**An Antibody Fv Against a Rap1a Immunity Protein Domain, Substitution by Substitution**

The target was a Rap1a immunity protein domain-containing protein from an unclassified Sphingomonas, and the chain shown may be one domain of it: MSVGTFLTRADALKAQGIGAMLSPEFAALRDEAKAATRQLRAEDEARRAAGKRPIACVPEGSSVGIMKMLDGLNALSPAEKKQPLKDGYARVLAKRYPCG

The binder was an antibody Fv, a heavy and a light variable domain, and it started from this sequence: VH: EVQLLESGGGLVQPGGSLRLSCAASGFLIRSFLMAWVRQAPGKGLEWVSLLSPDEDLIYYADSVKGRFTISRDNSKNTLFLQMNRLRVEDTAVYFCVRLIVTPTSLKQLWGRGTLVTVSS VL: DIQMTQSPSTLSASVGDRVTMTCRASQTVGTKLAWYQQKPGKAPKLLIYQASTLQSGIPSRFSGSGSGTEFTLTISSLQPDDVATYYCQQNYKGATFGLGTKVEIK

Co-folded model of the target and the binder:
Amino acid sequence: MSVGTFLTRADALKAQGIGAMLSPEFAALRDEAKAATRQLRAEDEARRAAGKRPIACVPEGSSVGIMKMLDGLNALSPAEKKQPLKDGYARVLAKRYPCG
Amino acid sequence: EVQLLESGGGLVQPGGSLRLSCAASGFLIRSFLMAWVRQAPGKGLEWVSLLSPDEDLIYYADSVKGRFTISRDNSKNTLFLQMNRLRVEDTAVYFCVRLIVTPTSLKQLWGRGTLVTVSS
Amino acid sequence: DIQMTQSPSTLSASVGDRVTMTCRASQTVGTKLAWYQQKPGKAPKLLIYQASTLQSGIPSRFSGSGSGTEFTLTISSLQPDDVATYYCQQNYKGATFGLGTKVEIK
């Protein structure tokens, strides 16, 4: 799913308020976000094992909420919003948790 | 054996404060959506507040916004509702609720409730 | 603000009867409608969500139908254990409960 599609679905759920939290659609969107985060952590673990620069330096045990990620994703350019959600997450996390 | 147990209810005068506690056993509250729901005599049920696992999503009913605060203490595995500037219309049984929401299911665990009475 | 109106307020029926109660929303809620059962002195229990999806562990004699503004909870054969108050709740915009239908046995 693209960053743009994710943002459109997230905006629709935000309009429902607490009603969204009681809905399977919210759970599906949350699971997409968690999958993107897990994929980036696995990629950075592989990069470090190969002696390569990681994409982001997220502190161990750090929790990055979906709302803070939405803020970062909304700030991406129109071109960046056409990219896969994982790539949008990578850009937001690299900015928020730079490696040096 | 998974349970929620509310406490801290009682009689309080208008303008007063109370803190409700919800002790969880059999699971870690930090991993779940947690909520407070109240039931007033003759008015039915109302979702009062909700707290997400990462505390990134916090909701309050308009009727309590600015007066009530939801929080948790992970070391005590306990959810709280701080209720300030209480009004007679806040009189209700307050339930603690754990929510599990997946793309294919919606599961709820409710506590027994604790009674709050606001009266002069 | 979406108001939920339930009818009847009280319903009396015999064991084995088919029981139907209704819930009306002040504006469309699509299928974002849940039904809860509450027995005296107990917490509410979720029966049905998304208008018609039966919660795990709930007897198949319970069913829900409807969309938009009109919803129905049906008990196909009333049992003594079904004496309770039944609440509907929309979750399309916010989350609002009706005032309930009390079911009694004659």

I numbered residues straight along each chain shown, not by an antibody scheme. H: marks the binder's heavy chain and L: its light chain; a residue with no prefix belongs to the target. Every structure and every outcome here came from a prediction model's reading of the interface, and none was measured at the bench.

The site was mostly helical. I18, M21, L22, F26 and M67 gave it a greasy middle, and charged residues such as E25, R30, D31 and K34 lay around that. In the starting model, H:L50, H:L57 and H:Y59 from CDR-H2 covered the greasy part, with H:W47 and H:L99 on L22. H:D56 hydrogen-bonded to the backbone of I66 and M67. On the light chain, L:K32 formed a salt bridge with E25, L:N91 hydrogen-bonded to the backbone of G19, and L:G94 made backbone-to-backbone hydrogen bonds with Q16 and G19. Each mutant was compared with the best design so far, which I'll call the incumbent.

The first mutant carried four substitutions: H:L33K in CDR-H1, H:L50Y and H:Y59R in CDR-H2, and L:G94I in CDR-L3. Together they were predicted to weaken binding, by a wide margin. In the incumbent, H:L50 lay against I18 and M21, H:Y59 against G17, I18 and M21, and H:L33 only grazed M21. In the mutant, the model could not place any of the four new side chains with confidence. Two of them brought positive charge towards a greasy surface, which may have hurt, but four changes at once can't be pulled apart. The incumbent stayed.

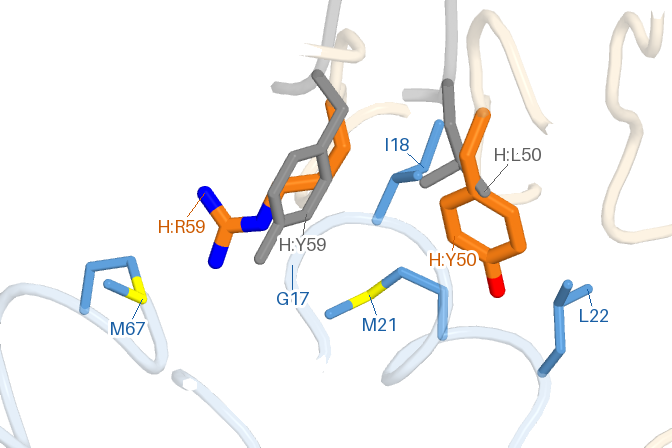
Close-up of H:L50Y and H:Y59R near target residues G17, I18, M21, L22 and M67, with the old side chains in gray, the new ones in orange and the target in blue. Here and below, any dashes link polar atoms that lie close in one sampled model; the description keeps to bonds found in a majority of the models.

The next mutant paired two CDR-H2 substitutions, H:D56R and H:Y59R. Binding after this pair was predicted to be weaker. H:D56 had hydrogen-bonded to the backbone of I66 and M67 and packed on G65 and M67; the arginine only brushed S63. H:R59 kept I18 but let go of G17 and M21. The likeliest reason is the loss of the aspartate's hydrogen bonds, though H:Y59R came along with it. The incumbent stayed.

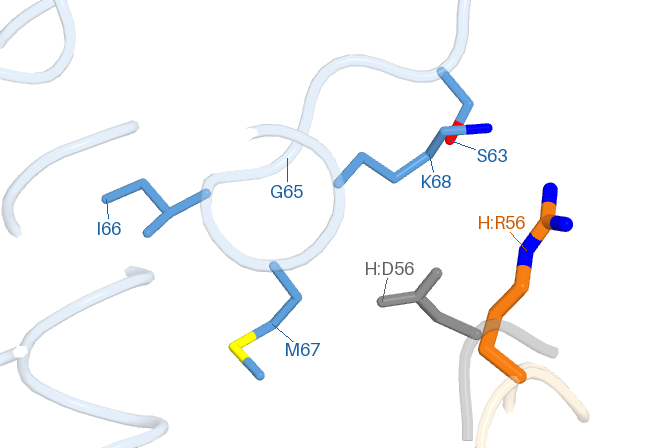
Close-up of H:D56R near target residues S63, G65, I66, M67 and K68.

Then came a single substitution in CDR-H1, H:L33D. Its predicted outcome for engagement of the target was an improvement. The leucine had done little beyond grazing M21. The aspartate packed on M21 and formed a salt bridge with R30, and opposite charges meeting there probably account for the gain. Elsewhere, H:D56 added a hydrogen bond to the backbone of K68, while H:V101 gave up its backbone hydrogen bond to R30 and picked up L22. This mutant became the incumbent.

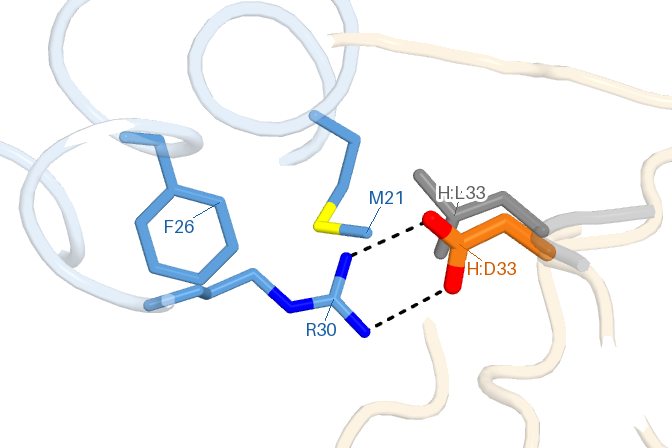
Close-up of H:L33D near target residues M21, F26 and R30.

On the light chain, L:Y92A in CDR-L3 was another lone substitution. It was predicted to have no real effect on binding. The tyrosine had only skimmed Q16, and so did the alanine. With so little contact at stake, trimming the ring presumably cost nothing. The incumbent was kept.

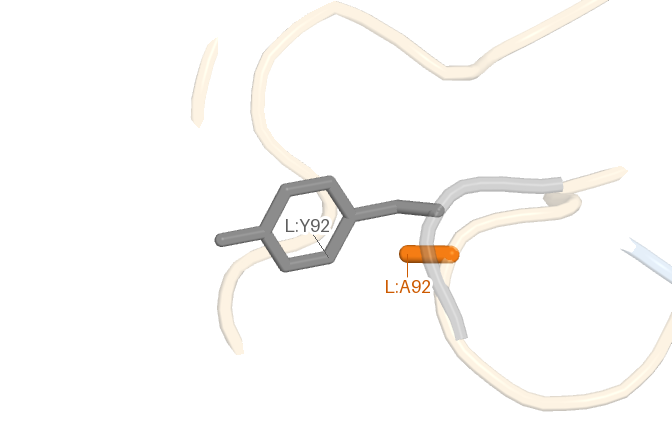
Close-up of L:Y92A, with no target residue close enough to be drawn.

The following mutant had four substitutions: H:V101N and H:Q108I in CDR-H3, L:K32Y in CDR-L1 and L:N91H in CDR-L3. Binding after this set was predicted to be stronger. H:N101 hydrogen-bonded to the backbone of M21 and S23 and still packed on L22, where the valine had offered only packing. L:H91 kept the hydrogen bond to the backbone of G19 and added both packing and a hydrogen bond to S23. L:Y32 exchanged the salt bridge with E25 for a hydrogen bond and packing on the same residue. H:I108 had no steady contact with the target. More polar contacts may explain the gain, but nothing here says which substitution earned it. All four went forward in the new incumbent.

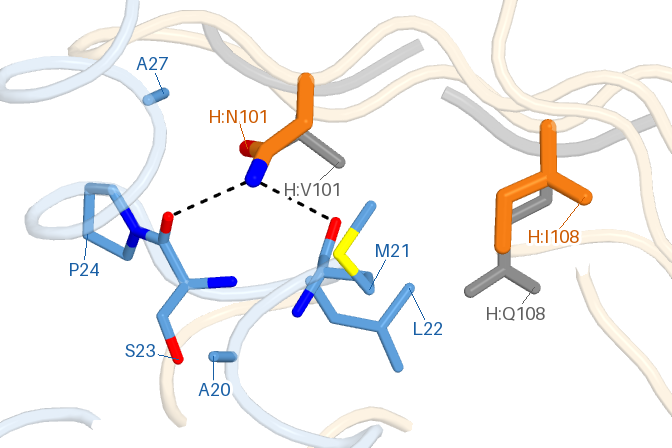
Close-up of H:V101N and H:Q108I near target residues A20, M21, L22, S23, P24 and A27.

Two more CDR-H3 substitutions came next, H:L99K and H:P103I. Their predicted outcome for engagement of the target was a loss. H:K99 looked busy: it hydrogen-bonded to the backbone of M21 and packed on M21 and L22. But it also sat near R30, and two positive charges close together may have counted against it. H:I103 kept A28 and lost A27 and D31. The whole pose shifted too, and L:Y32 lost its contacts with E25, so the blame can't be divided. The incumbent stayed.

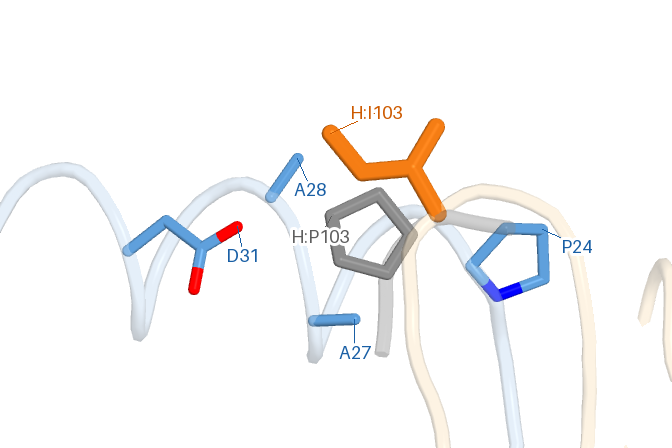
Close-up of H:P103I near target residues P24, A27, A28 and D31.

H:Y59I in CDR-H2 was combined with L:K93T in CDR-L3. The pair was predicted to weaken binding. Locally, that's a surprise. H:I59 touched G17, I18 and M21, where the incumbent's tyrosine packed on I18 alone, and L:T93 gained a hydrogen bond to Q16. The losses were elsewhere: the pose moved, L:Y32 came away from E25, and H:P103 came away from D31. The contacts at the two changed positions don't explain the result. The incumbent stayed.

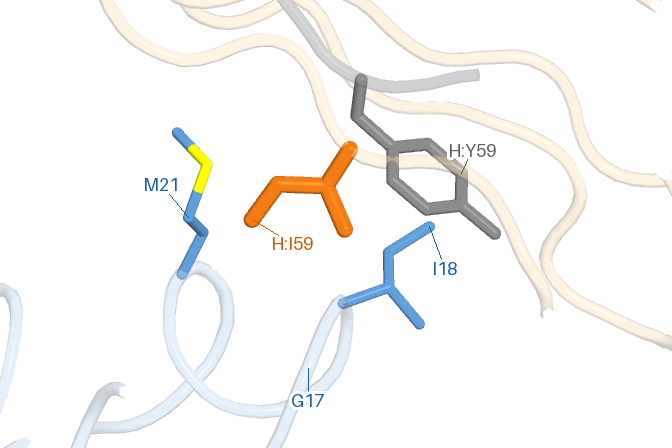
Close-up of H:Y59I near target residues G17, I18 and M21.

Next, L:Y32K in CDR-L1 and L:G94D in CDR-L3. Binding after this pair was predicted to be about the same. L:K32 gave up the tyrosine's hydrogen bond and packing on E25 but formed a salt bridge with it. L:D94 still made its backbone hydrogen bond with Q16 and added one with G19. Since E25 is acidic, a lysine was probably a fair substitute for the tyrosine. The incumbent was kept.

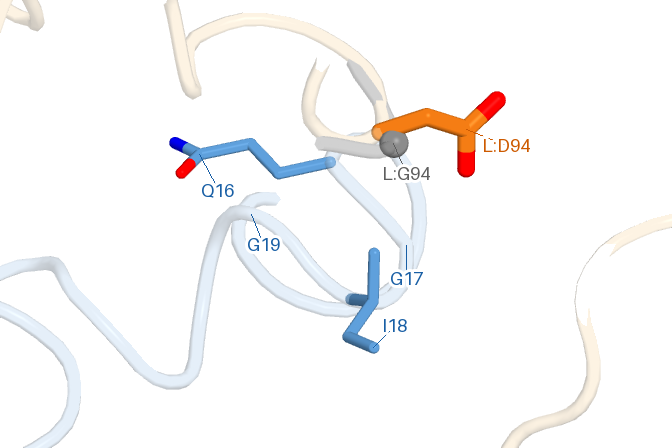
Close-up of L:G94D near target residues Q16, G17, I18 and G19.

Two CDR-L3 substitutions followed, L:Q89F and L:Y92T. Their predicted outcome for engagement of the target was a loss. Neither position had done more than graze the target, and neither new side chain did better. The visible damage was at a distance, where L:Y32 lost E25 and L:Q50 lost P24. L:Y92A had been neutral by itself, in an earlier background, so suspicion leans towards L:Q89F, though no mutant tested it alone. The incumbent stayed.

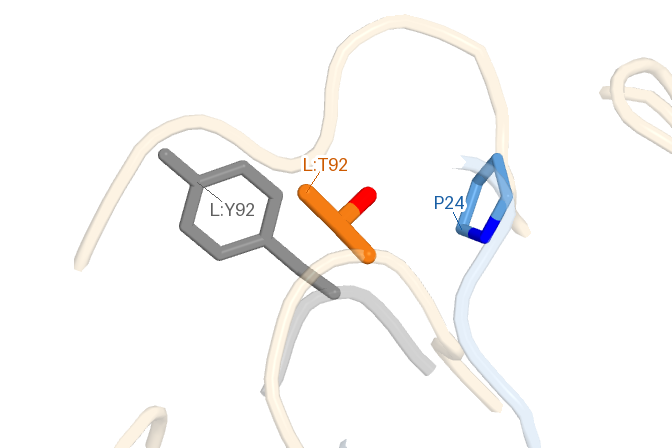
Close-up of L:Y92T near target residue P24, with the old binder laid onto the new pose.

H:Y59R returned, this time with L:K93R. The two were predicted to weaken binding. H:R59 still packed on I18, and L:R93 packed on Q16, which the lysine had only grazed. Yet L:Y32 again lost E25, and H:P103 again lost D31. The local contacts looked sound, so they don't account for the drop. The incumbent stayed.

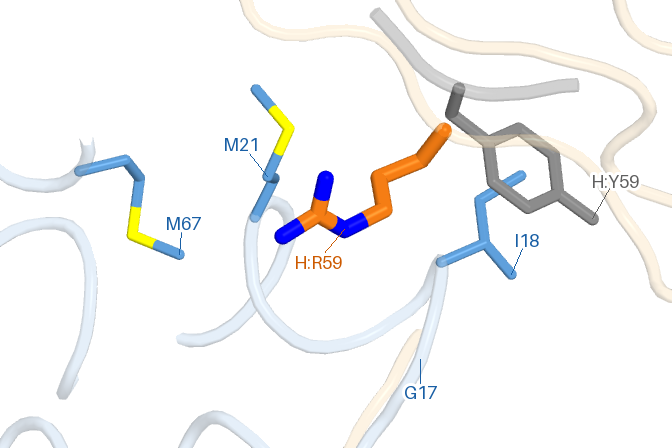
Close-up of H:Y59R near target residues G17, I18, M21 and M67.

L:K93R then appeared with L:G94L, both in CDR-L3. Binding after these substitutions was predicted to be about the same. L:R93 grazed A15 and Q16 just as the lysine had, and L:L94 held the backbone hydrogen bond with Q16. That bond doesn't depend on the side chain, which probably explains the tolerance. It also makes L:K93R a less likely culprit in the previous mutant. The incumbent was kept.

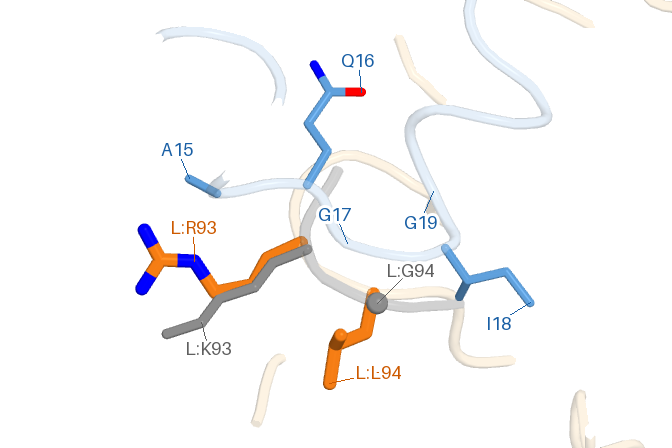
Close-up of L:K93R and L:G94L near target residues A15, Q16, G17, I18 and G19.

Back in CDR-H2, H:P53Y was joined by H:L57I. Their predicted outcome for engagement of the target was an improvement. H:P53 had merely grazed R30, while H:Y53 packed on both R30 and K34. H:I57 kept M21 and M67 and added F26. A large aromatic ring laid against two long, positively charged side chains is a plausible source of the gain, but the two substitutions were never separated. Both went into the new incumbent.

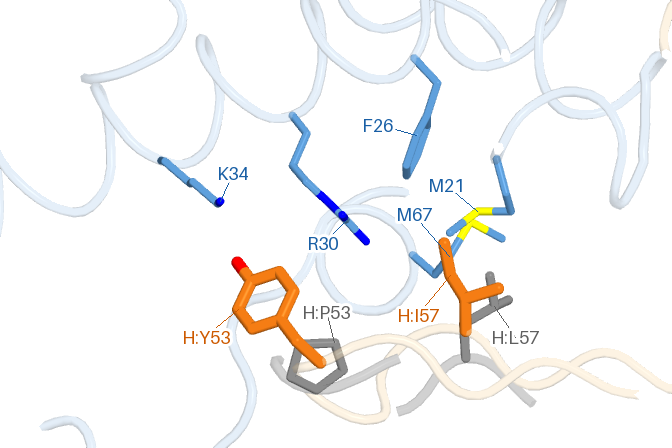
Close-up of H:P53Y and H:L57I near target residues M21, F26, R30, K34 and M67.

L:Y32R, in CDR-L1, was tested alone. It was predicted to have no real effect on binding. The arginine replaced the tyrosine's hydrogen bond and packing with a salt bridge to E25, and L:H91 lost its hydrogen bond to S23. As with lysine, a positive charge facing E25 seems to have made up for what went missing. The incumbent was kept.

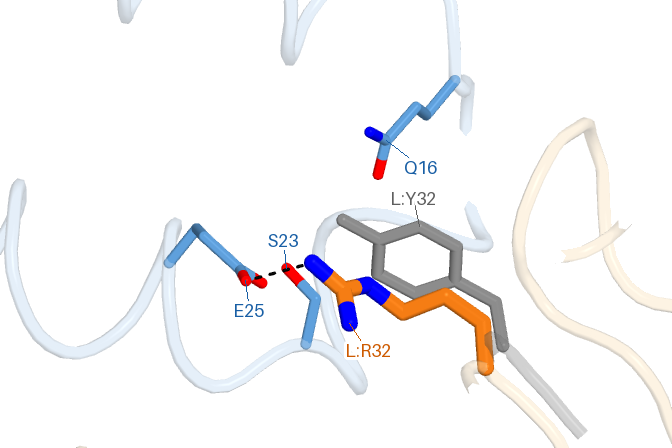
Close-up of L:Y32R near target residues Q16, S23 and E25.

Another mutant had four substitutions: H:I57L in CDR-H2, H:L99M in CDR-H3, L:Y32V in CDR-L1 and L:G94H in CDR-L3. Binding after this set was predicted to be far weaker. H:L57 lost M21, H:M99 only grazed M21 and L22, and L:V32 had no steady contact at all. L:H94 packed on G19 but lost both backbone hydrogen bonds. H:D56 also dropped its hydrogen bond to the backbone of I66. Valine can't offer E25 a charge or a side-chain hydrogen bond, which may be part of the story, but the shares can't be assigned. The incumbent stayed.

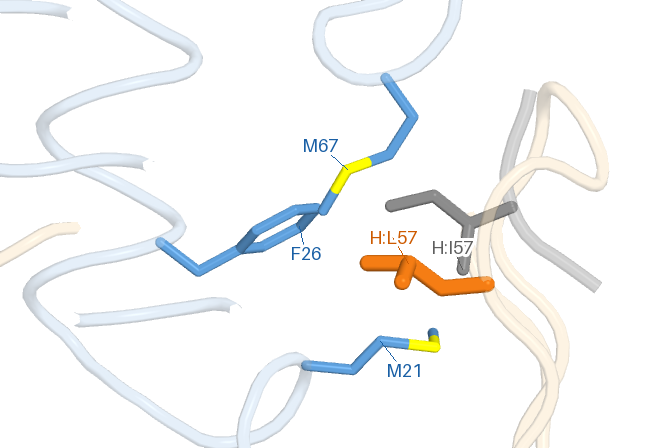
Close-up of H:I57L near target residues M21, F26 and M67.

Then L:H91L, alone in CDR-L3. Its predicted outcome for engagement of the target was a loss, and a large one. The histidine had hydrogen-bonded to S23 and to the backbone of G19, packed on G19, L22 and S23, and made a backbone hydrogen bond to Q16. The leucine kept only L22. L:G94 lost its backbone hydrogen bonds to Q16 and G19 as well. A leucine side chain can't hydrogen-bond, and that is the likely root of it. The incumbent stayed.

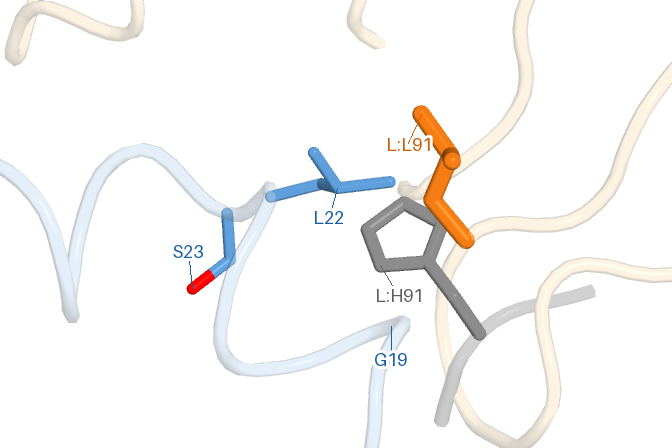
Close-up of L:H91L near target residues G19, L22 and S23.

That left the mutant with H:P53Y and H:L57I as the best overall, built on H:L33D, H:V101N, H:Q108I, L:K32Y and L:N91H. It was predicted to bind far better than the start, with a confident interface, though whether it really binds is unknown: VH: EVQLLESGGGLVQPGGSLRLSCAASGFLIRSFDMAWVRQAPGKGLEWVSLLSYDEDIIYYADSVKGRFTISRDNSKNTLFLQMNRLRVEDTAVYFCVRLINTPTSLKILWGRGTLVTVSS VL: DIQMTQSPSTLSASVGDRVTMTCRASQTVGTYLAWYQQKPGKAPKLLIYQASTLQSGIPSRFSGSGSGTEFTLTISSLQPDDVATYYCQQHYKGATFGLGTKVEIK

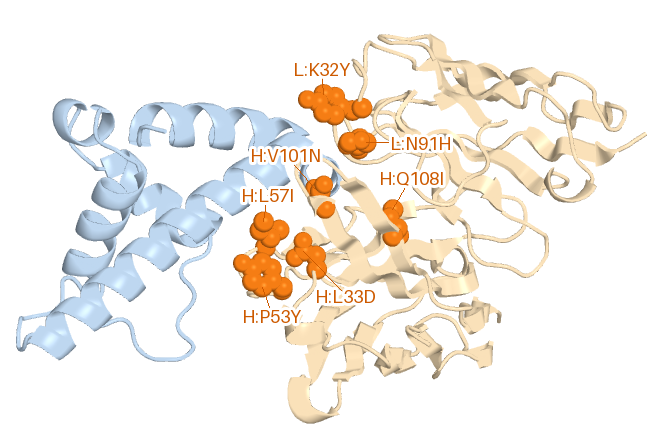
The whole final complex, target in pale blue and binder in pale orange, with the side chains that differ from the start as orange spheres.

So what does this target want from a binder, as far as the predictions go? They favor an acid at H:33, facing R30; that is the cleanest gain, because H:L33D stood alone. They favor a hydrogen-bonding side chain at L:91, since leucine there was costly by itself. At L:32 they favor anything that can answer E25, whether tyrosine, lysine or arginine; the one valine, in mixed company, fared badly.

With less certainty, they favor keeping the aspartate at H:56 for the backbone around I66 to K68, asparagine at H:101 for the backbone of M21 and S23, and an aromatic at H:53 over R30 and K34. Greasy side chains at H:50, H:57 and H:99 suit I18, M21, L22, F26 and M67. H:59 is best left as tyrosine: arginine and isoleucine both lost there, though always alongside other changes. L:94 tolerated aspartate and leucine while its backbone hydrogen bonding held.

What the predictions advise against is positive charge near R30 or over the greasy middle, and any change that pulls the light chain away from E25, G19 or S23. New contacts at one position did not make up for a pose that slipped elsewhere.